# Mutating a minibinder against a nucleotidyltransferase domain

The starting design was a 91-residue minibinder that laid its second helix across strands and a helix of its target, a nucleotidyltransferase domain-containing protein. Its N-terminal loop and fourth helix added contacts around that target helix, and salt bridges joined the partners at several sites.

Target sequence: MTLDEAKIKEISDIIVKKTRPKKIYLFGSHAKGTAKPESDLDLLIIADMPGPKNKRSLAVRRLFPNRDFSLDVFVYHEDEYNEEVGIANTLATTVAREGKLIYAG

Starting binder: QNLEDFYLEDPELDKALEQLYNKLVKIVGSKIRAKNLLDVVVNILYEDRSPEKIREKYPGLSEEQQKKVIKVVKKNEKELKKLIKKYMKKQ

Co-folded model of the target and the binder:
Amino acid sequence: MTLDEAKIKEISDIIVKKTRPKKIYLFGSHAKGTAKPESDLDLLIIADMPGPKNKRSLAVRRLFPNRDFSLDVFVYHEDEYNEEVGIANTLATTVAREGKLIYAG
Amino acid sequence: QNLEDFYLEDPELDKALEQLYNKLVKIVGSKIRAKNLLDVVVNILYEDRSPEKIREKYPGLSEEQQKKVIKVVKKNEKELKKLIKKYMKKQ
Repeated sequence: MTLDEAKIKEISDIIVKKTRPKKIYLFGSHAKGTAKPESDLDLLIIADMPGPKNKRSLAVRRLFPNRDFSLDVFVYHEDEYNEEVGIANTLATTVAREGKLIYAG
Repeated sequence: QNLEDFYLEDPELDKALEQLYNKLVKIVGSKIRAKNLLDVVVNILYEDRSPEKIREKYPGLSEEQQKKVIKVVKKNEKELKKLIKKYMKKQ
């Protein structure tokens, strides 16, 4: 099932409540308008979550234990994002070019 | 508060991820890019997808780098999936 804007907003609202992020970017096929029913929901979250990046991502996934969509989520501290966005061919640079800001705190 | 409840220590997973990270640094030549790539790999493995998905999810690697990264991830795939799933079941 292709996620619509209302469902993406619902998912974003849950993340906002639990992580108190500075920003959430939507990227990938949903941001480009090319999403198919099997497409990942691709989110980059800027938030002050504890631990290494990969564990922050897993923590966000725990918010959706019975999800019926594919979730591809990345959680950056703001300084990590700012450092990476200046480096070509990184995820942050891709999001800066193609992503859509869907939440700003 | 709620975020701290989600972060758990797991020395076995931490060690496996650090070992993979160090291998990725050598392949991509950048600590920043390797940390990003490790995060992509964890996502792919938790979603039970093929390491070949790295080609789509992490652009900007040369063909030679992609082959090396995918090979290393495939060698560690079974153990990492097991460790990640175990970690995610903790409360």

All structures and binding outcomes here were predicted by computer, not measured. Each round mutated the parent sequence, meaning the best design up to that point.

## Round 1: V40L

Binder V40, in helix 2, rested against target F74. For the V40L variant, we'd expect stronger binding than the starting design's, so it became the parent sequence. Leucine kept the F74 contact, its longer reach perhaps fitting the ring better.

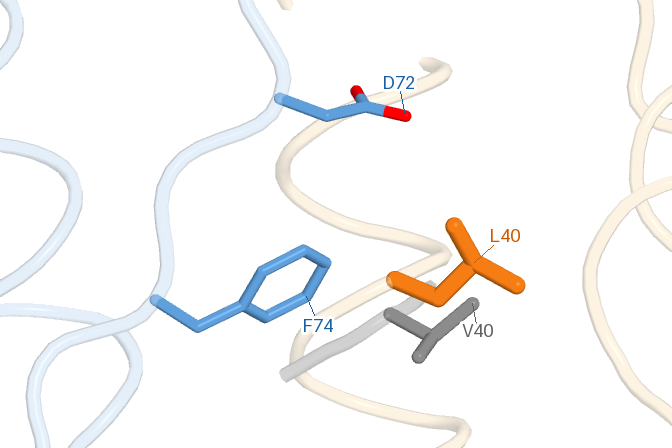
V40L beside target D72 and F74, with the old side chain gray, the new one orange and target residues blue. These views use one predicted model apiece and draw its polar contacts as dashes; the description keeps to bonds found in a majority of the models.

## Round 2: L3F+L40Y+Y46F

Loop residue L3 touched target T19 and M49, while helix 2's L40 and Y46 touched target F74 and R61, respectively. Predicted affinity declined from the parent sequence's. F3 kept only target M49, Y40 stayed on F74, and F46 met L58 and R61. These contacts singled out no culprit.

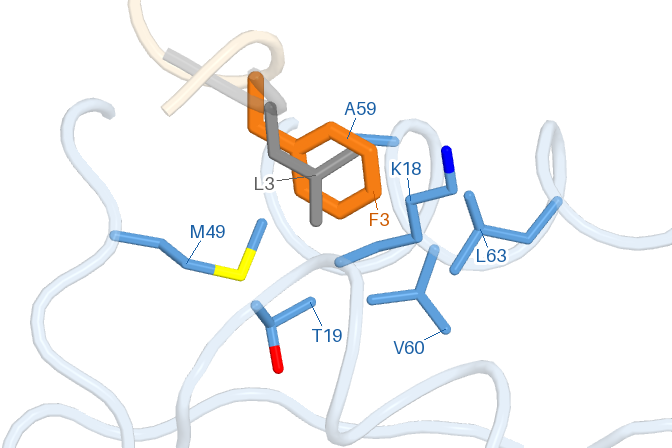
L3F near target T19, M49 and L63.

## Round 3: Y7R+E9D+E47R

In the binder's opening loop, Y7 lay against target P50, G51, P52 and K55, and E9 grazed K55. Helix 2's E47 formed salt bridges with target R61 and R67. Together, these mutations severely compromised modelled affinity. No reliable binding pose emerged, possibly because R47 put positive charge beside two arginines.

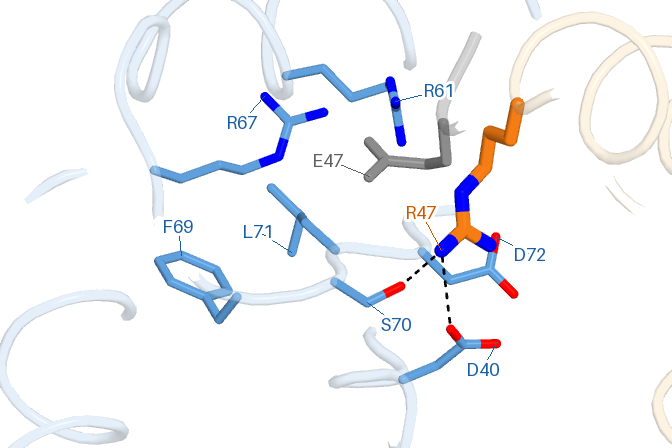
E47R with target R61 and R67.

## Round 4: F6K+N36T+N43M

Loop residue F6 touched target A59. In helix 2, N36 hydrogen-bonded to target Y76, E84 and the L91 backbone, and N43 to R61 and the V73 backbone. The variant was predicted to bind far less avidly than the parent sequence. Its placement was uncertain, though losing both asparagines plausibly disrupted this polar network.

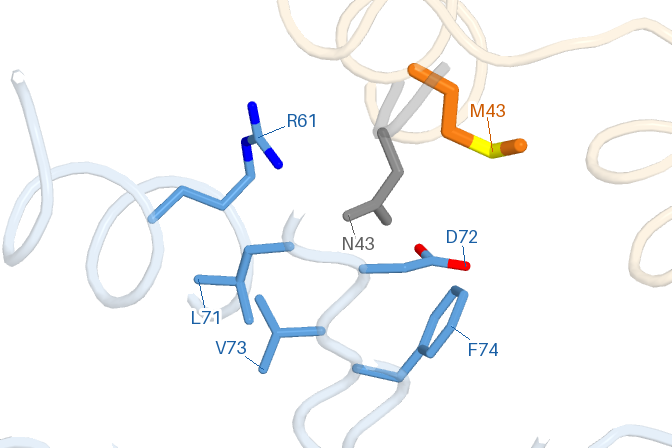
N43M with target R61, V73 and F74.

## Round 5: N43Y

Besides making hydrogen bonds, binder N43 nestled against target R61, D72 and F74. For N43Y alone, we'd expect much weaker binding than the parent sequence's. No dependable complex resulted, suggesting that a bulky ring could not replace a small amide able to both donate and accept hydrogen bonds.

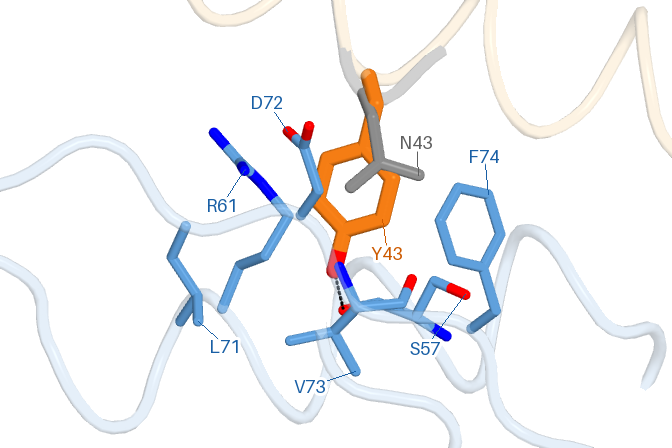
N43Y among target R61, D72, V73 and F74.

## Round 6: F6L

Binder F6 leaned on target A59. With leucine there, computed affinity showed no real departure from that of the parent sequence, which was retained. L6 lost that contact but hydrogen-bonded to target R62 through its backbone, so the ring appeared dispensable.

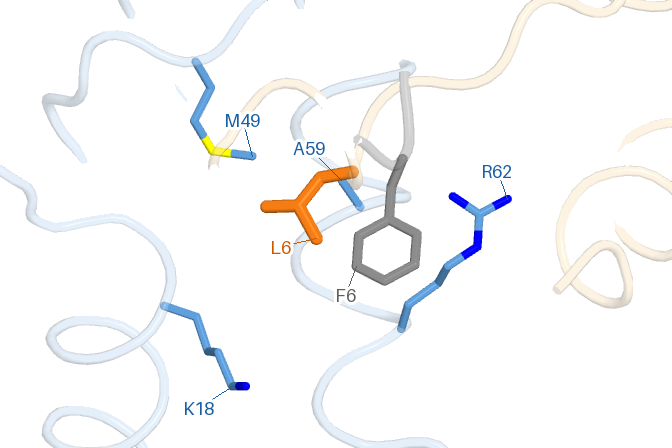
F6L near target A59 and R62.

## Round 7: F6Y+S62T+Q65E

Binder F6 touched target A59, whereas loop residue S62 and helix 4's Q65 had no consistent target partners. These mutations conserved predicted affinity and were not carried forward. Y6 kept target A59 and bonded to R62 through its backbone, while the other two positions remained unengaged.

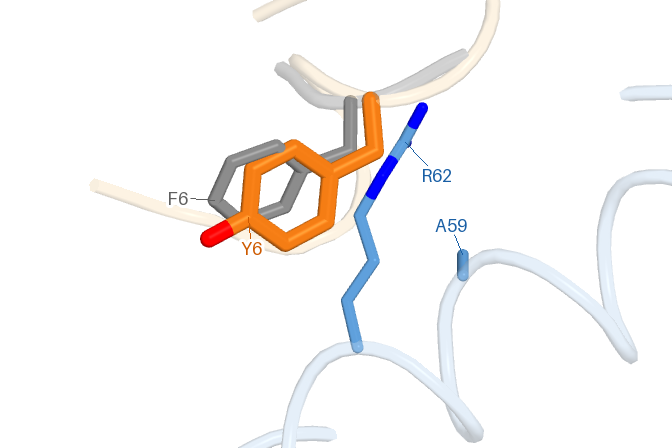
F6Y beside target A59 and R62.

## Round 8: D39E

Helix 2's D39 sat against target K53, N54 and F74. The D39E variant was expected to bind less avidly than the parent sequence. E39 lost target N54, the binder shifted, and its opening loop let go of target M49, G51 and P52. With charge unchanged, the extra length was probably responsible.

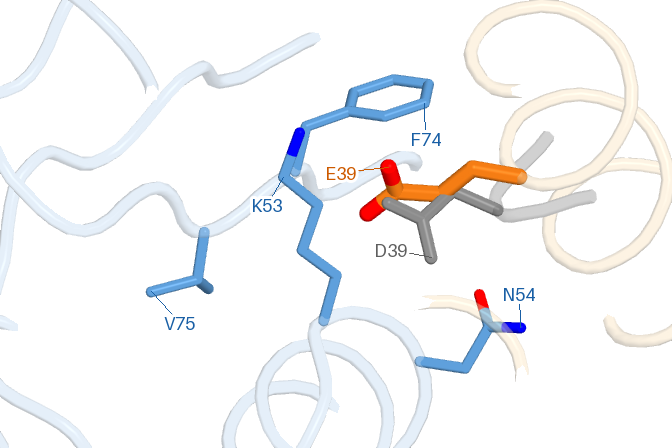
D39E with target K53, N54 and F74.

## Round 9: D14N+E47L+K57R

All three binder residues made salt bridges: helix 1's D14 with target K55, E47 with R61 and R67, and helix 3's K57 with D40, D42 and D72. For this variant, we'd expect far weaker binding than the parent sequence's. It could not be placed reliably. Removing two negative charges may explain that, although arginine's bulk could also have mattered.

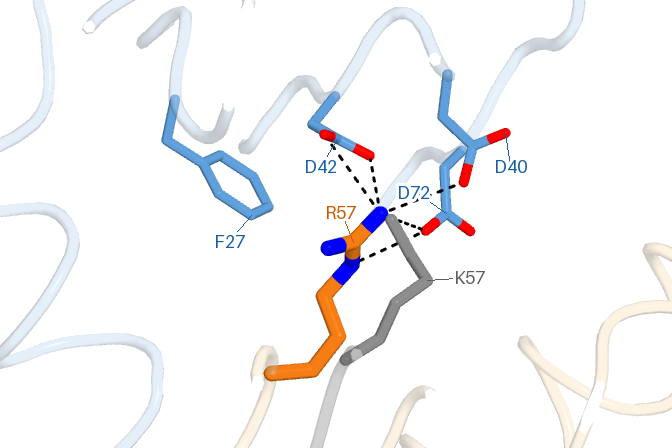
K57R with target D40, D42 and D72.

## Round 10: E9P+R49Y+M88A

Binder E9 brushed target K55, and helix 4's M88 touched target L58 and R62. Loop residue R49 made a salt bridge with target D40 and hydrogen bonds to S70 and the E38 backbone. Predicted affinity fell steeply from the parent sequence's. P9 still brushed target K55, Y49 only skimmed S70, and A88 held R62 through its own backbone. The lost salt bridge was one plausible cause.

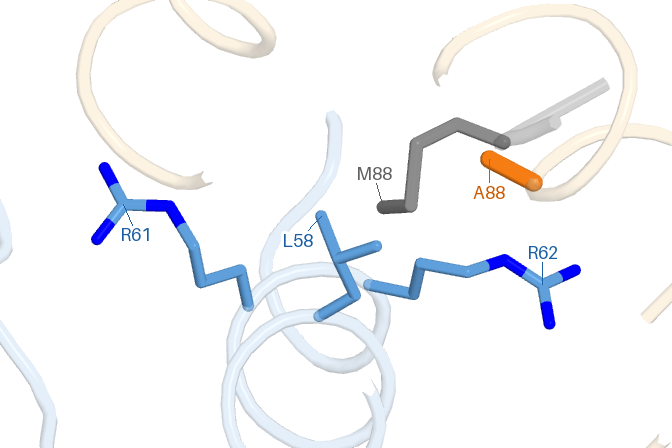
M88A near target L58, R61 and R62.

## Round 11: Q1M+L8D+L40I

In the opening loop, Q1 grazed target K18 and L8's backbone bonded to target K55; binder L40 touched target F74. The mutations left modelled affinity essentially conserved, and the parent sequence stood. All three contacts persisted, probably because one was marginal, one used the backbone, and isoleucine resembles leucine.

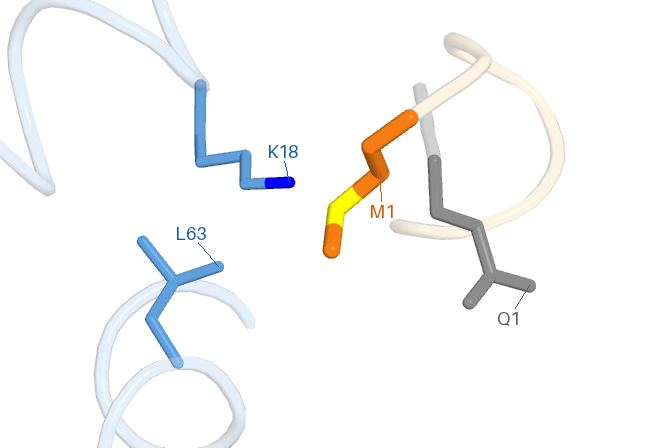
Q1M near target K18 and L63.

## Round 12: L3I+I32T+M88A

Binder L3 touched target T19 and M49, helix 2's I32 touched E84, and M88 touched L58 and R62. This variant was predicted to bind more avidly than the parent sequence and replaced it.

I3 only grazed target K18 and P50, T32 stayed on E84, and A88's backbone bonded to R62. Binder Q91 also reached target A59. Threonine may have suited its charged neighbour better, but no mutation was isolated. M88A's presence here suggested it was not the main problem in round 10.

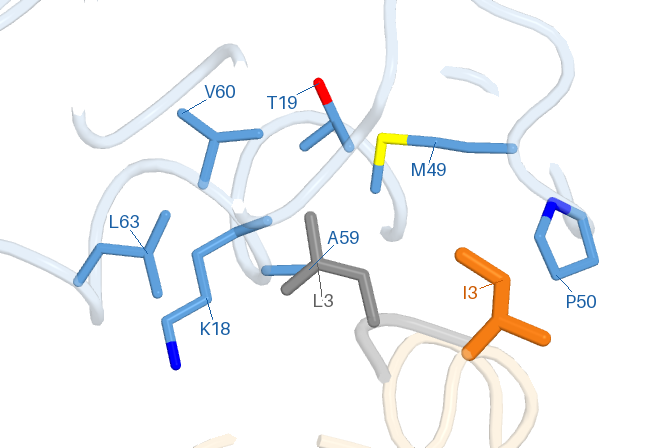
L3I with target K18, T19, M49 and P50.

## Round 13: R49Y

Binder R49 still paired with target D40. For R49Y, we'd expect binding far weaker than the parent sequence's. Tyrosine hydrogen-bonded to target S70 but lost the salt bridge, implying that positive charge mattered here, in keeping with round 10.

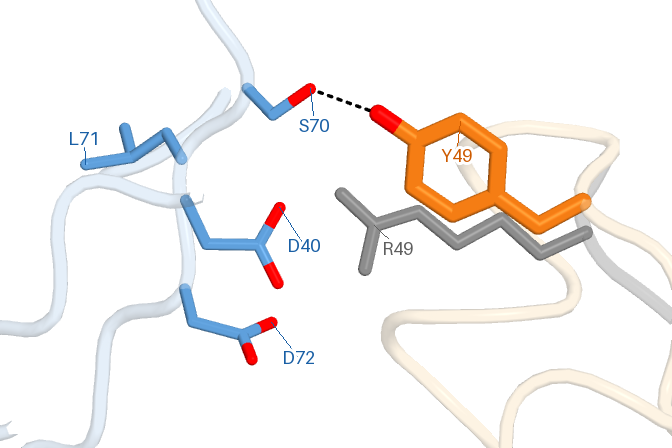
R49Y beside target D40 and S70.

## Round 14: N36D+D39W+E47W

Along helix 2, N36 hydrogen-bonded to target K53, Y76 and E84; D39 contacted K53, S57 and F74; and E47 paired with R61. Computed affinity dropped sharply from the parent sequence's, with no trustworthy pose. Two bulky tryptophans, a lost salt bridge and an acid beside target E84 could each have contributed.

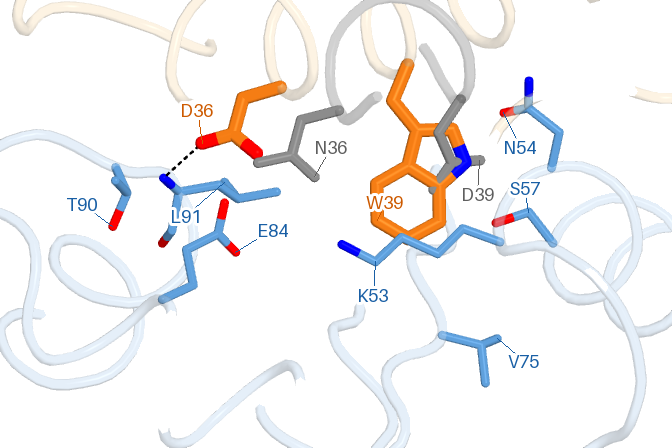
N36D and D39W with target K53, S57 and E84.

## Round 15: L13F+R33H+K35Q

Helix 1's L13 hardly reached target K55. In helix 2, R33 skimmed target A88 and N89, and K35 had no regular partner. These mutations improved predicted affinity and entered the parent sequence.

F13 settled against target K55 and L58. H33 lay against target N89 and T90 and hydrogen-bonded to the A88 backbone, while Q35 brushed K53 and N54. Firmer contacts at two loosely engaged positions probably helped, though their shares were unknown.

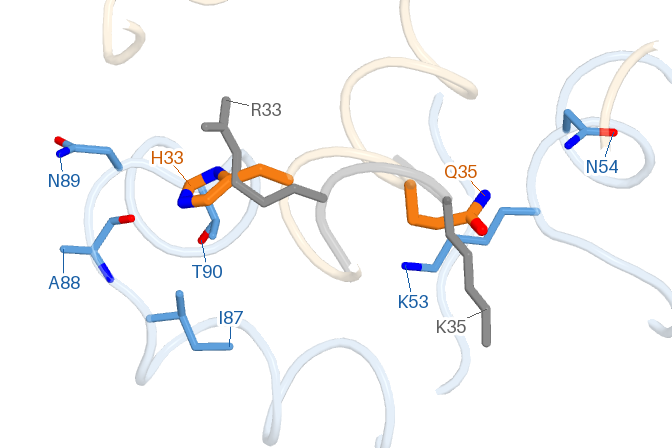
R33H and K35Q with target K53, N54, A88, N89 and T90.

## Round 16: D14Q+N43S+E47H

Binder D14 paired with target K55, N43 bonded to R61 and the V73 backbone, and E47 bridged R61 and R67. The variant was expected to bind much less avidly than the parent sequence. It found no convincing pose, perhaps because it lost two acids and serine was too short to replace asparagine.

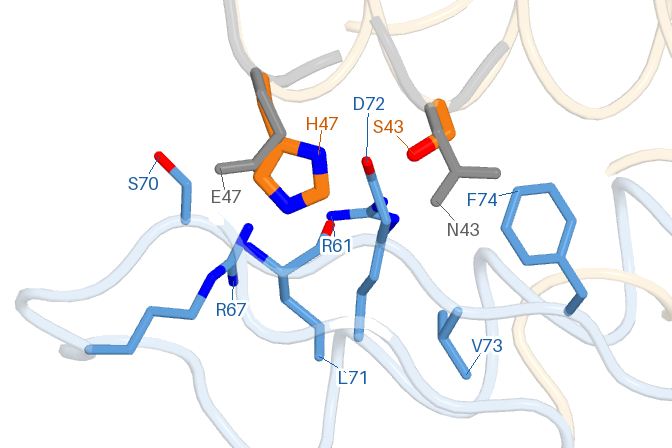
N43S and E47H, overlaid on the parent sequence's pose, near target R61, R67 and V73.

## Round 17: L17F+V42I+S62T

Helix 1's L17 touched target N54, helix 2's V42 touched N54 and L58, and binder S62 made no lasting contact. For this variant, we'd expect binding on par with the parent sequence, which was kept. F17 only grazed target N54, I42 retained both partners, and T62 stayed unengaged, so the added bulk apparently brought little.

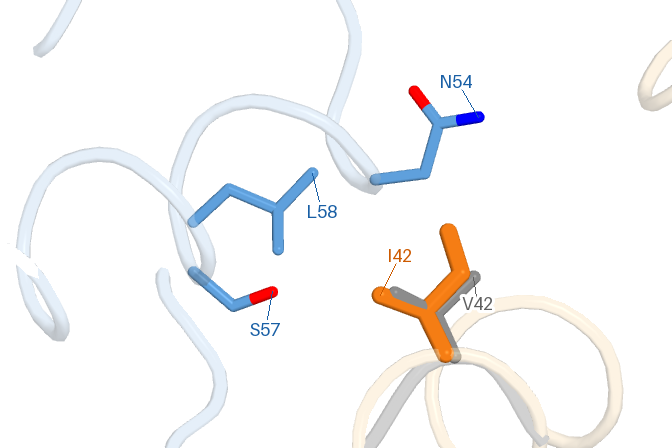
V42I with target N54, S57 and L58.

## The final design

The best design came from round 15 and carried L3I+L13F+I32T+R33H+K35Q+V40L+M88A. It had a confidently modelled interface and far better predicted binding than the starting design.

Final binder: QNIEDFYLEDPEFDKALEQLYNKLVKIVGSKTHAQNLLDLVVNILYEDRSPEKIREKYPGLSEEQQKKVIKVVKKNEKELKKLIKKYAKKQ

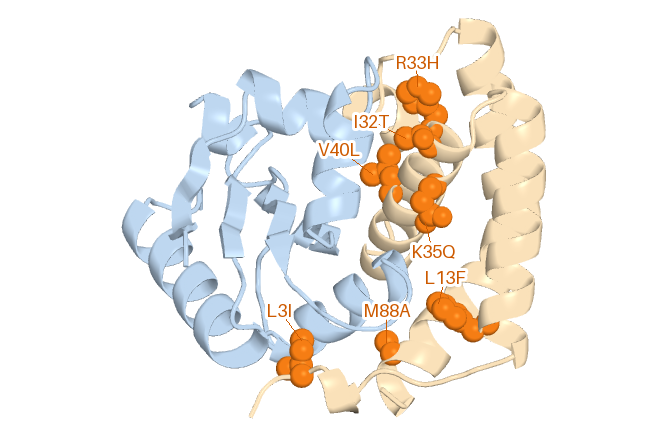
The final complex, with the target pale blue, the binder pale orange and mutated side chains as orange spheres.

## What this target wants

The predictions favored matched charges: acids at binder positions 14 and 47 facing target K55, R61 and R67, and bases at 49 and 57 facing target D40, D42 and D72. Of these, only position 49 was tested alone. They also favored compact polar residues in helix 2, with asparagine at 43 linking target R61 to the V73 backbone, and aspartate over glutamate at 39.

Around that core, the best model covered target L58 with the nonpolar surfaces of binder F13, V42, Y46, I84 and Y87. Leucine was preferred to valine at binder position 40, while F13, T32 and H33 were favored only as parts of combinations. Binder positions 1, 6, 8, 62 and 65 tolerated some change.

The changes to avoid, by these predictions, were removing salt-bridging charges, lengthening binder D39 and replacing binder N43.